# Redesigning a minibinder against an HNH endonuclease 5 domain-containing protein

Our target was an HNH endonuclease 5 domain-containing protein from Sphingobacteriaceae.

Target sequence: MPQNKLITFRIAIRKNLRTVMSFIDENYILRVDGNAVEPTKDLICMFCASKAAITKEHIIPRWIFEKETDKFFNITLNGHDQTYNKSTIPACDRCNAELLNSLEKTIQTLFSSGNMTNNSYTLENGEDVIRWLEIIDYKFHIMNISKRFLSPKNGDHIPYLKDFPLYILLPNKDYSPYQVLTEIRSVLKRISVKRKVEKINSLVIFTTSNKSRHFFHTLNDFIFLELPKYQLALFYFYKREFDTPEEAHHAAMKIINKVY

Starting binder: SLDDIMKQFKKEMKNLKPKKGEDEKKYVKRVDKIEFKFVKQALEYLKENPSEKDIKKFKEFLRKERKKIFKNIFDIFED

Modelled complex:
């Protein structure tokens, strides 16, 4: 039962939340030894902290792309092109292959059956899609941290402090280590519980012929995800709700048009 | 000196307590303000007095103190 696997997944996250947060702090944020490369040894699952059978979990699942898509391709994440095969986080085989895969099979069925259209989805199906998007959003957070804090090329360089991450030297609103850790803890807590959808019309579904590979989010505000295989796009507002689906669609389009 | 700057930072962090009813976001902003002052002072010193020994000391101190500060924030605001 997909429901039972999601409960198991959530419990594993809750039990190990401190261990995951400590790992992120020590290995992605507090590395000051001048090594900008992501850790490749002693990895843990970013969901349950398991050290066993660590795999590379793509932040964007492969099944949303057309089958004709080349083996090697780029995607656009928050306005930046990245190699798809490198857009991963560490996750154990159980979380990846069993627990997450169960939810993703449910989502694939919903999109293939045509049951998910703008203005025409059940509350239960909307909850499943929103949960899936929140998990993707968490994966975005983890990848963003590793890319921003471990790569010295993304900021001003102070020559006598070679390879020292810039955010440690010049903290700002968007790069404070404490704020980033607090935000990730919040997202990890959010995906660790079952939450009923109480926000009205906050999930917007677009039909599109666009075959672009654009995915973006603003932390704790919204997530936008194109599904080229299904000719759909999804926009979820974390904090806003709307009286009508048409109002939500308009609000999402205003944001999309600013990005594109 | 770098030791004096580090000592002052530890003193300010030791005295920093959450205010009554203060949420985590507001407390974190006060932590950031103190750390920014410390980092700025240390960088000014290291720019004028560069040494490999002092740079290593600064990096290790910052890593150690941030770990303690984050753990404390997490413990204070744990549900």
């Amino acid at each position: 039962m997909p429901q039972n696997k999601l409960i198991t997944f959530r419990i594993a996250i809750r039990k190990n939340l401190r261990t995951v947060m400590s790992f992120i702090d020590e290995n992605y944020i507090l590395r000051v030894d001048g090594n900008a490369v992501e850790p490749t040894k002693d990895l843990i699952c970013m969901f349950c902290a398991s050290k066993a059978a660590i795999t590379k979990e793509h932040i964007i699942p492969r099944w949303i792309f057309e089958k004709e898509t080349d083996k090697f391709f780029n995607i656009t994440l928050n306005g930046h092109d990245q190699t798809y095969n490198k857009s991963t986080i560490p996750a154990c085989d159980r979380c990846n292959a069993e627990l997450l895969n169960s939810l993703e099979k449910t989502i694939q069925t919903l999109f293939s059956s045509g049951n998910m259209t703008n203005n025409s989805y059940t509350l239960e199906n909307g909850e499943d899609v929103i949960r899936w998007l929140e998990i993707i959003d968490y994966k975005f957070h983890i990848m963003n941290i590793s890319k921003r804090f471990l790569s010295p090329k993304n900021g001003d360089h102070i020559p006598y402090l070679k390879d020292f991450p810039l955010y440690i030297l010049l903290p700002n609103k968007d790069y404070s280590p404490y704020q980033v850790l607090t935000e990730i803890r919040s997202v990890l807590k959010r995906i660790s519980v079952k939450r009923k959808v109480e926000k009205i019309n906050s999930l917007v579904i677009f039909t599109t012929s666009n075959k672009s590979r654009h995915f973006f989010h603003t932390l704790n505000d919204f997530i936008f995800l194109e599904l080229p295989k299904y000719q759909l796009a999804l926009f979820y507002f974390y904090k806003r709700e709307f009286d009508t689906p048409e109002e939500a669609h308009h609000a999402a389009m205003k944001i999309i048009n600013k990005v594109y | 000196s770098l030791d004096d700057i580090m000592k002052q930072f530890k003193k300010e962090m030791k005295n920093l307590k959450p205010k009554k009813g203060e949420d985590e976001k507001k407390y974190v902003k006060r932590v950031d303000k103190i750390e920014f002052k410390f980092v700025k002072q240390a960088l000014e010193y290291l720019k004028e007095n560069p040494s490999e020994k002092d740079i290593k000391k600064f990096k290790e101190f910052l890593r150690k103190e941030r770990k303690k500060i984050f753990k404390n924030i997490f413990d204070i605001f744990e549900d």

The structures and binding effects you will meet here were all predicted, and none was measured in an experiment.

## Round 1: Lys25→Arg

We began in the binder's second helix, where Lys25 had no lasting contact with the target. For binding, Lys25→Arg was predicted to be beneficial, and the variant became the parent, the design on which later substitutions were made. The arginine formed a salt bridge with target Glu183 and a hydrogen bond with Ser186, which probably outweighed repulsion from nearby Lys239.

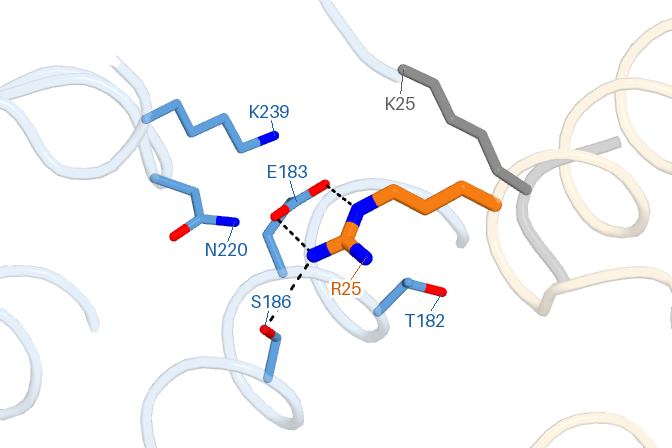
Binder Lys25→Arg, with the old side chain in gray, the new one in orange, and target residues including Glu183, Ser186 and Lys239 in blue. Here and below, any dashes link polar atoms that lie close in one sampled model; the text follows the consensus of the predictions, so the two can differ.

## Round 2: Asp32→Glu

Further along that helix, Asp32 hydrogen-bonded to target Ser176 and Gln179. Asp32→Glu gave a worse predicted binder, and the parent stayed. Glutamate kept the Ser176 bond and rested against Pro171 and Tyr178, but lost Gln179. In this parent, the longer side chain may have unsettled neighbouring contacts.

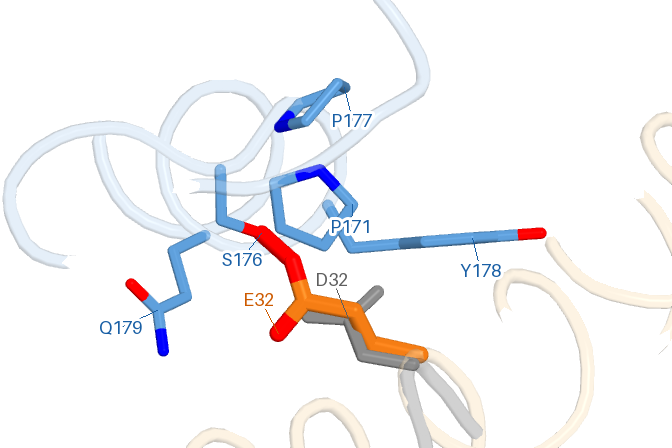
Asp32→Glu near target Pro171, Ser176, Tyr178 and Gln179.

## Round 3: Glu78→Asp and Asp79→Glu

In the binder's tail, Glu78 paired with target Arg18, while Asp79 grazed Arg185 and Lys189. The binder bearing the swapped acids performed like the parent in the predictions and was not kept. Asp78 only brushed Lys189, and Glu79 found no steady partner, so the Arg18 salt bridge apparently contributed little.

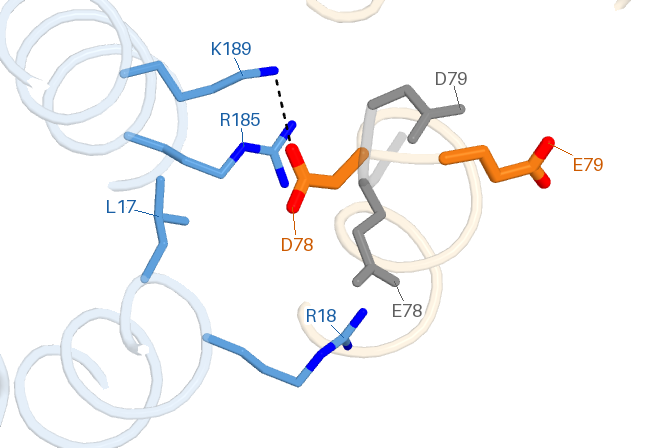
Glu78→Asp and Asp79→Glu near target Arg18, Arg185 and Lys189.

## Round 4: Arg25→Ser, Phe74→Leu and Glu78→Phe

Binder Arg25 held target Glu183 and Ser186, and Glu78 held Arg18. Phe74, in the third helix, lay against the target's Met21, Leu181 and Arg185. Next to the parent, this variant was predicted to bind worse, and it was dropped. Ser25 lost contact, Leu74 only skimmed the surface, and Phe78 traded its salt bridge for packing against Leu17 and Arg18. Any of these losses could have mattered.

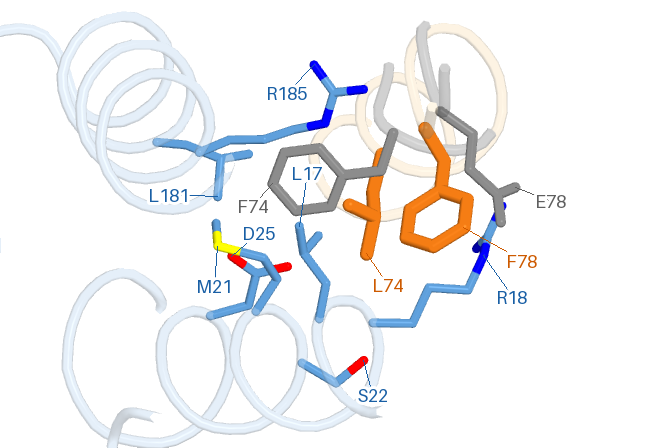
Phe74→Leu and Glu78→Phe near target Leu17, Arg18, Met21 and Arg185.

## Round 5: Arg25→Pro, Leu62→Phe and Phe74→His

Binder Arg25 and Phe74 started from those same contacts, and Leu62, in the third helix, touched target Leu169. The modelled complex was likely tighter than the parent's, and all three substitutions went forward. Pro25 gave up the salt bridge and sat against Thr182. Phe62 reached Phe164 as well as Leu169, while His74 kept a ring against Met21 and Leu181 and hydrogen-bonded to the target's Asp25 and Arg185. Those gains plausibly offset losing the arginine.

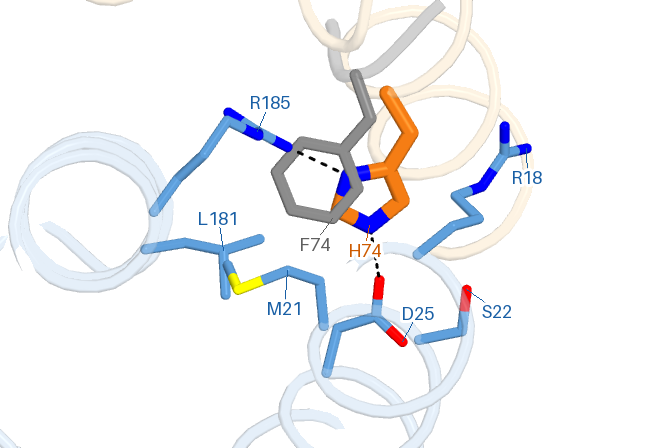
Phe74→His near target Arg18, Met21, Asp25, Leu181 and Arg185.

## Round 6: Glu35→Tyr and Arg66→His

Binder Glu35 and Arg66 hydrogen-bonded to target Tyr178 from the second and third helices. Arg66 also bonded to the Ile168 backbone and lay along Leu30 and Pro177. The pair of substitutions was predicted to benefit binding and entered the parent.

Notice the handover: Tyr35 took on the Ile168 backbone bond and packed against Pro177 and Tyr178, while His66 bonded to the target's Asp25 and Tyr178. Rings carrying polar groups seemed to suit this partly hydrophobic patch, though neither was tested alone.

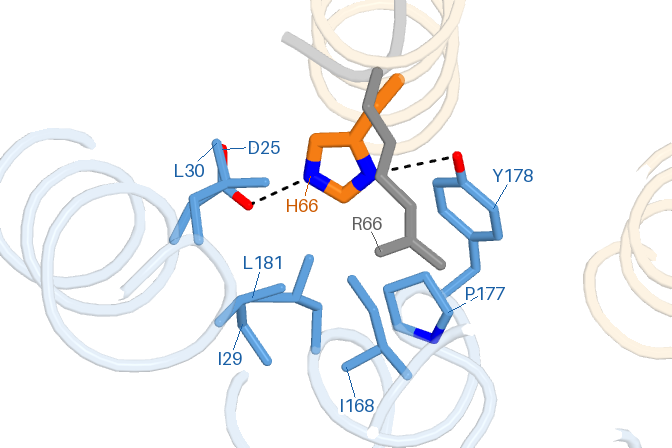
Arg66→His near target Asp25, Leu30, Ile168, Pro177 and Tyr178.

## Round 7: Val28→His, Phe36→Leu and Ile73→Leu

Binder Val28 and Ile73 both touched target Tyr178, with Val28 also meeting Gln179 and Thr182. Phe36 lay along the loop from Pro171 to Ser176. These substitutions made a worse predicted binder and were set aside. His28 hydrogen-bonded to Tyr178, but Leu73 moved to Arg185, and Leu36 shifted to Asp174 and Tyr175. Binder Tyr35 lost its backbone bond, suggesting a less favorable fit against the loop.

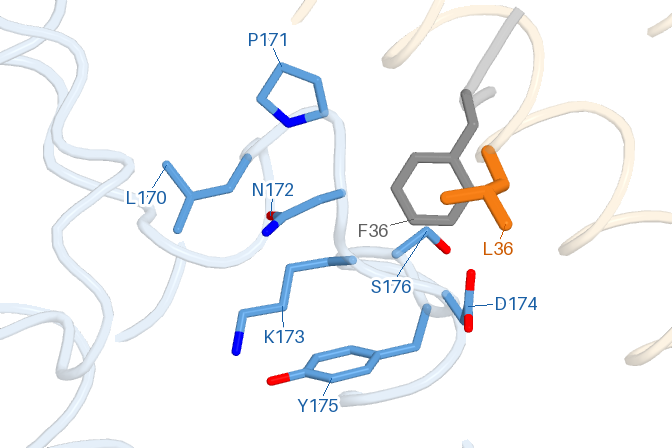
Phe36→Leu beside the target loop from Leu170 to Ser176.

## Round 8: Pro25→Arg and Lys47→Gln

Binder Pro25 now only grazed target Thr182, and Lys47, late in the second helix, made a backbone hydrogen bond with Tyr160. The binder bearing both substitutions outperformed the parent in the predictions and replaced it. Arg25 formed salt bridges with Glu183 and Asp221, whereas Gln47 hardly met Tyr160. Given round 1, arginine was the likelier contributor, and removing a helical proline may also have helped.

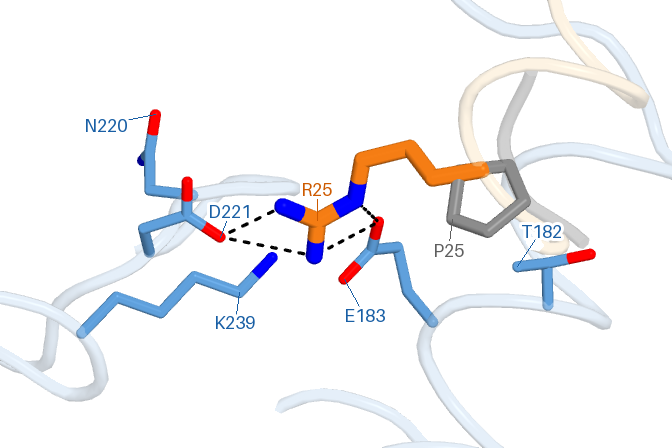
Pro25→Arg near target Glu183, Asp221 and Lys239.

## Round 9: Phe58→Trp and Arg63→Pro

In the binder's third helix, Phe58 nestled against target Leu161 and Leu169, and Arg63 against Phe164. Next to the parent, this variant was predicted to bind far worse, and it went no further. Trp58 made only glancing contact with Ile168, and Pro63 with the target's Leu30 and Val32. Proline lacks the backbone hydrogen that a helix needs, so distortion was plausible, as was a poor fit for the larger ring.

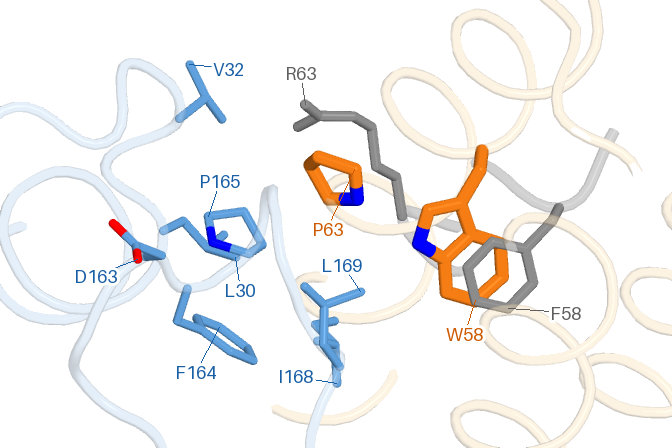
Arg63→Pro and Phe58→Trp near target Leu30, Val32, Phe164, Ile168 and Leu169.

## Round 10: Val31→Pro and Leu46→Ile

In the second helix, binder Val31 touched target Tyr178, and Leu46 touched Tyr160. The modelled complex was likely far looser than the parent's, so neither substitution survived. Ile46 still met Tyr160, but Pro31 nearly lost Tyr178. Proline in the middle of the helix was the natural suspect; the tolerated Pro25 had sat near its start, where proline fits more easily.

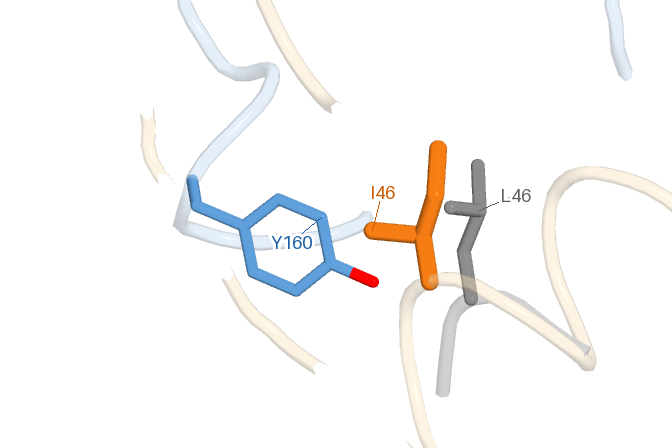
Leu46→Ile beside target Tyr160.

## Round 11: His74→Trp

Binder His74 now rested against target Arg18, Met21 and Arg185. For binding, His74→Trp was predicted to be detrimental, and the parent was retained. Tryptophan kept those neighbours and added Leu17, while binder Arg25 lost its salt bridge to Asp221. The local contacts did not explain the result.

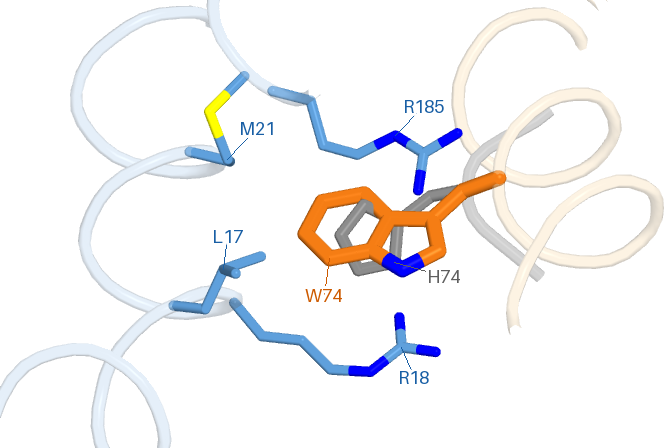
His74→Trp near target Leu17, Arg18, Met21 and Arg185.

## Round 12: Asp32→Glu, Phe70→Met and His74→Trp

Binder Asp32 bonded to target Ser176, His74 sat as before, and Phe70, a helical turn earlier, lay against the target's Met21, Asp25 and Leu181. Together, the substitutions gave a better predicted binder, our new parent.

Glu32 bonded to both Ser176 and Gln179, Met70 settled against Tyr178 and Leu181, and Trp74 added Ser22 and a backbone hydrogen bond with Arg185. Remember that Glu32 and Trp74 had each lowered predicted binding on their own. Perhaps flexible methionine made room for tryptophan, but its effect was never isolated.

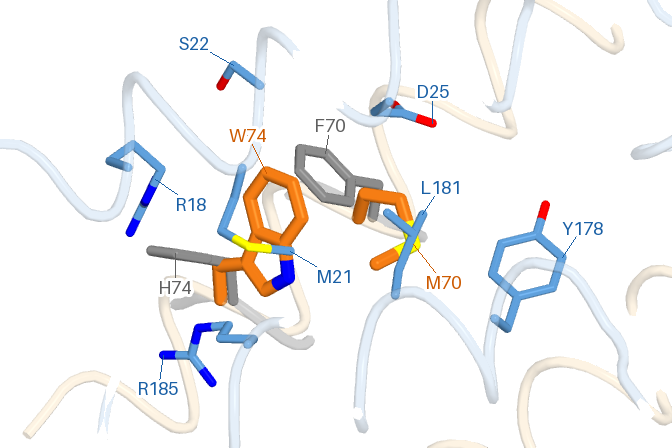
His74→Trp and Phe70→Met near target Arg18, Met21, Ser22, Tyr178, Leu181 and Arg185.

## Round 13: His66→Phe and Trp74→Ser

Binder His66 hydrogen-bonded to the target's Asp25 and Tyr178, and Trp74 covered Arg18, Met21, Ser22 and Arg185. The binder bearing these substitutions underperformed the parent in the predictions and was discarded. Phe66 found broad hydrophobic contact, including Ile29 and Leu181, but could not make histidine's hydrogen bonds. Ser74 scarcely reached the target. Both losses probably counted.

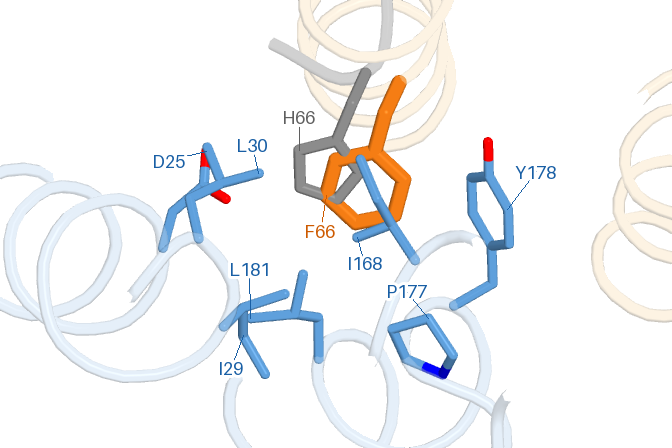
His66→Phe near target Asp25, Ile29, Leu30, Tyr178 and Leu181.

## Round 14: Arg25→Gln, Glu32→Thr and Phe77→Tyr

Binder Arg25 engaged target Glu183 and Ser186, Glu32 bonded to Ser176 and Gln179, and Phe77, late in the third helix, made a backbone bond with Arg185. Next to the parent, the variant was predicted to bind worse and was not adopted. Tyr77 kept its bond, but Gln25 merely rested on Thr182, and Thr32 lost the Gln179 bond. Binder Phe36 also left Ile168 and Leu169, so the cost may have been spread along the second helix.

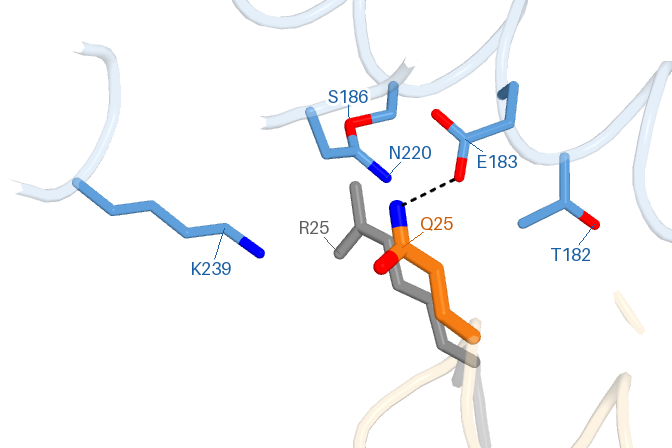
Arg25→Gln near target Thr182, Glu183 and Ser186.

## Round 15: Arg25→Ala and Lys67→Arg

Binder Arg25 still held target Glu183 and Ser186, while Lys67, in the third helix, paired with Glu26 and touched Leu30. The modelled complex was likely no different in strength from the parent's, and the parent stayed. Ala25 only brushed Thr182, while Arg67 kept lysine's partners and lay closer against Glu26. Either Arg25 mattered little in this setting, or Arg67 compensated.

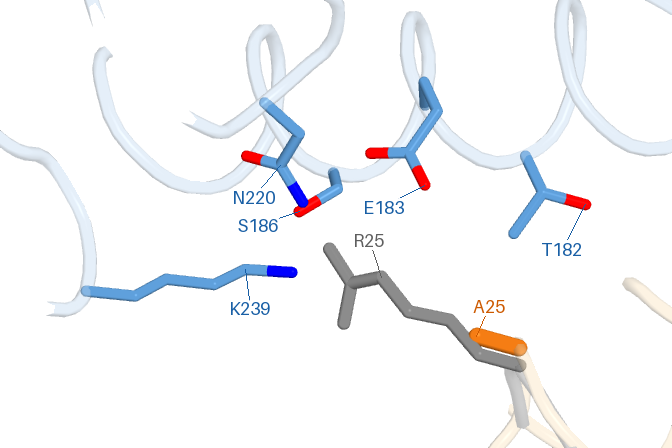
Arg25→Ala near target Thr182, Glu183 and Ser186.

## Round 16: Tyr35→Asp, Arg63→Lys and Trp74→Phe

Binder Tyr35 bonded to the backbone of target Ile168, Arg63 paired with Glu26 while touching Leu30 and Phe164, and Trp74 spanned Arg18, Met21, Ser22 and Arg185. The combination was predicted to be severely detrimental to binding and was abandoned. Asp35 bonded to Tyr178 but lost Ile168, Lys63 lost the salt bridge, and Phe74 lost Arg18 and Ser22. Each side chain had shrunk, and placing an acid beside a hydrophobic patch may have added to the cost.

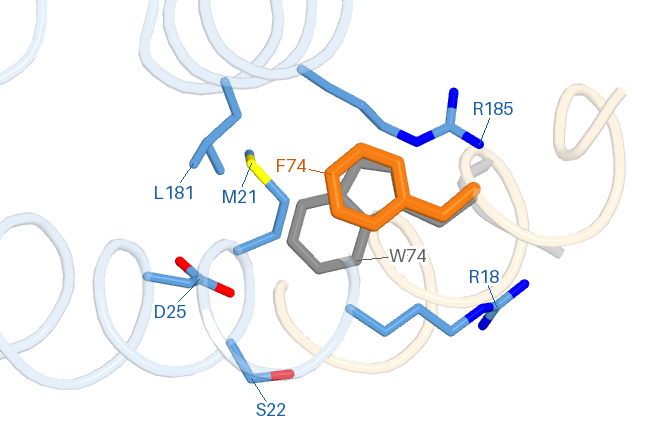
Trp74→Phe near target Arg18, Met21, Ser22 and Arg185.

## Round 17: Gln47→Arg and Lys59→Phe

Binder Gln47 grazed target Tyr160. Lys59, in the third helix, bonded to the Tyr160 backbone, paired with Asp163, and lay along Leu161 and Phe164. The substitutions yielded a worse predicted binder, leaving the parent in place. Arg47 gained a backbone bond with Tyr160, but Phe59 retained only Phe164. This loop probably preferred lysine's combination of a greasy stem and a charged tip.

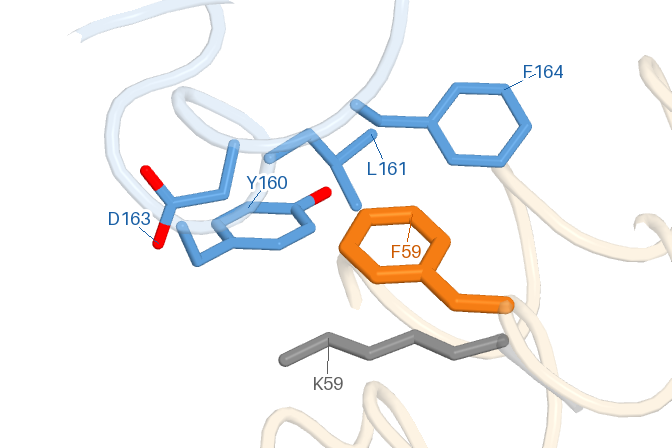
Lys59→Phe near target Tyr160, Leu161, Asp163 and Phe164.

## Round 18: Phe36→Trp, Arg63→Phe and Trp74→Leu

Binder Phe36 sat among target Ile168, Leu169, Pro171, Pro177 and Tyr178. Arg63 paired with Glu26, and Trp74 reached from Arg18 to Arg185. The binder bearing these substitutions fell far below the parent in predicted binding and was not kept. Trp36 shifted to Leu170, Pro171 and Ser176, perhaps too large for the old site. Phe63 added Pro165 but lost the salt bridge, and Leu74 lost Ser22 and Arg185.

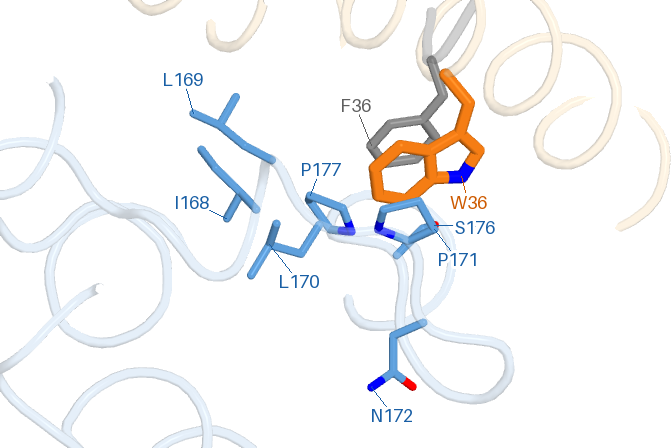
Phe36→Trp near target Ile168, Leu169, Leu170, Pro171, Ser176 and Pro177.

## The final design and what the target asks for

The best design came from round 12. It carried Lys25→Arg, Asp32→Glu, Glu35→Tyr, Lys47→Gln, Leu62→Phe, Arg66→His, Phe70→Met and Phe74→Trp. It was predicted to bind far better than the starting binder, with a confidently modelled interface.

Final binder: SLDDIMKQFKKEMKNLKPKKGEDERKYVKRVEKIYFKFVKQALEYLQENPSEKDIKKFKEFFRKEHKKIMKNIWDIFED

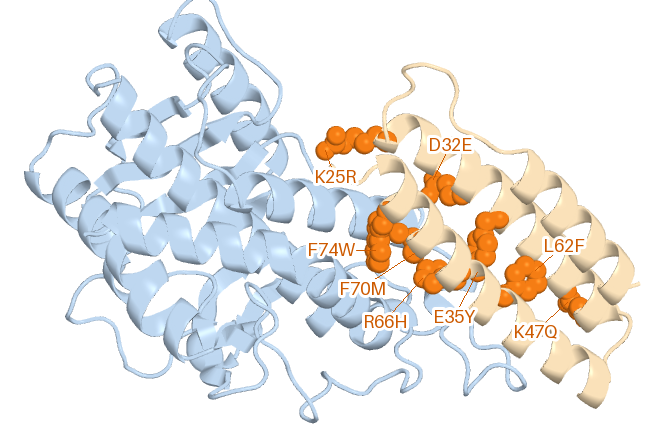
The final complex, with the target in pale blue, the binder in pale orange, and side chains that differ from the start as orange spheres.

So what did the predictions favor? At the centre, they favored surrounding target Tyr178 and neighbouring Ile168 and Leu169 with binder rings and hydrophobic side chains: phenylalanine at 36 and 58, methionine at 70, and hydrogen-bonding rings in Tyr35 and His66. Binder position 74 did best with a large ring against target Met21 and Arg185, although tryptophan paid off only in company with Met70 and Glu32.

Around that centre, the favored design placed binder Lys59 by target Asp163, Arg63 and Lys67 by Glu26, and Glu32 by Ser176 and Gln179. Binder Arg25 near target Glu183 helped early but later appeared replaceable, and the order of the tail acids mattered little.

The predictions argued against prolines in the middle of helices, resizing the binder's Phe36, shrinking position 74 to leucine or serine, and trading well-placed polar groups for plain hydrophobic rings. Most of those substitutions were tested in combination, so treat them as cautions, and expect each side chain's value to depend on its neighbours.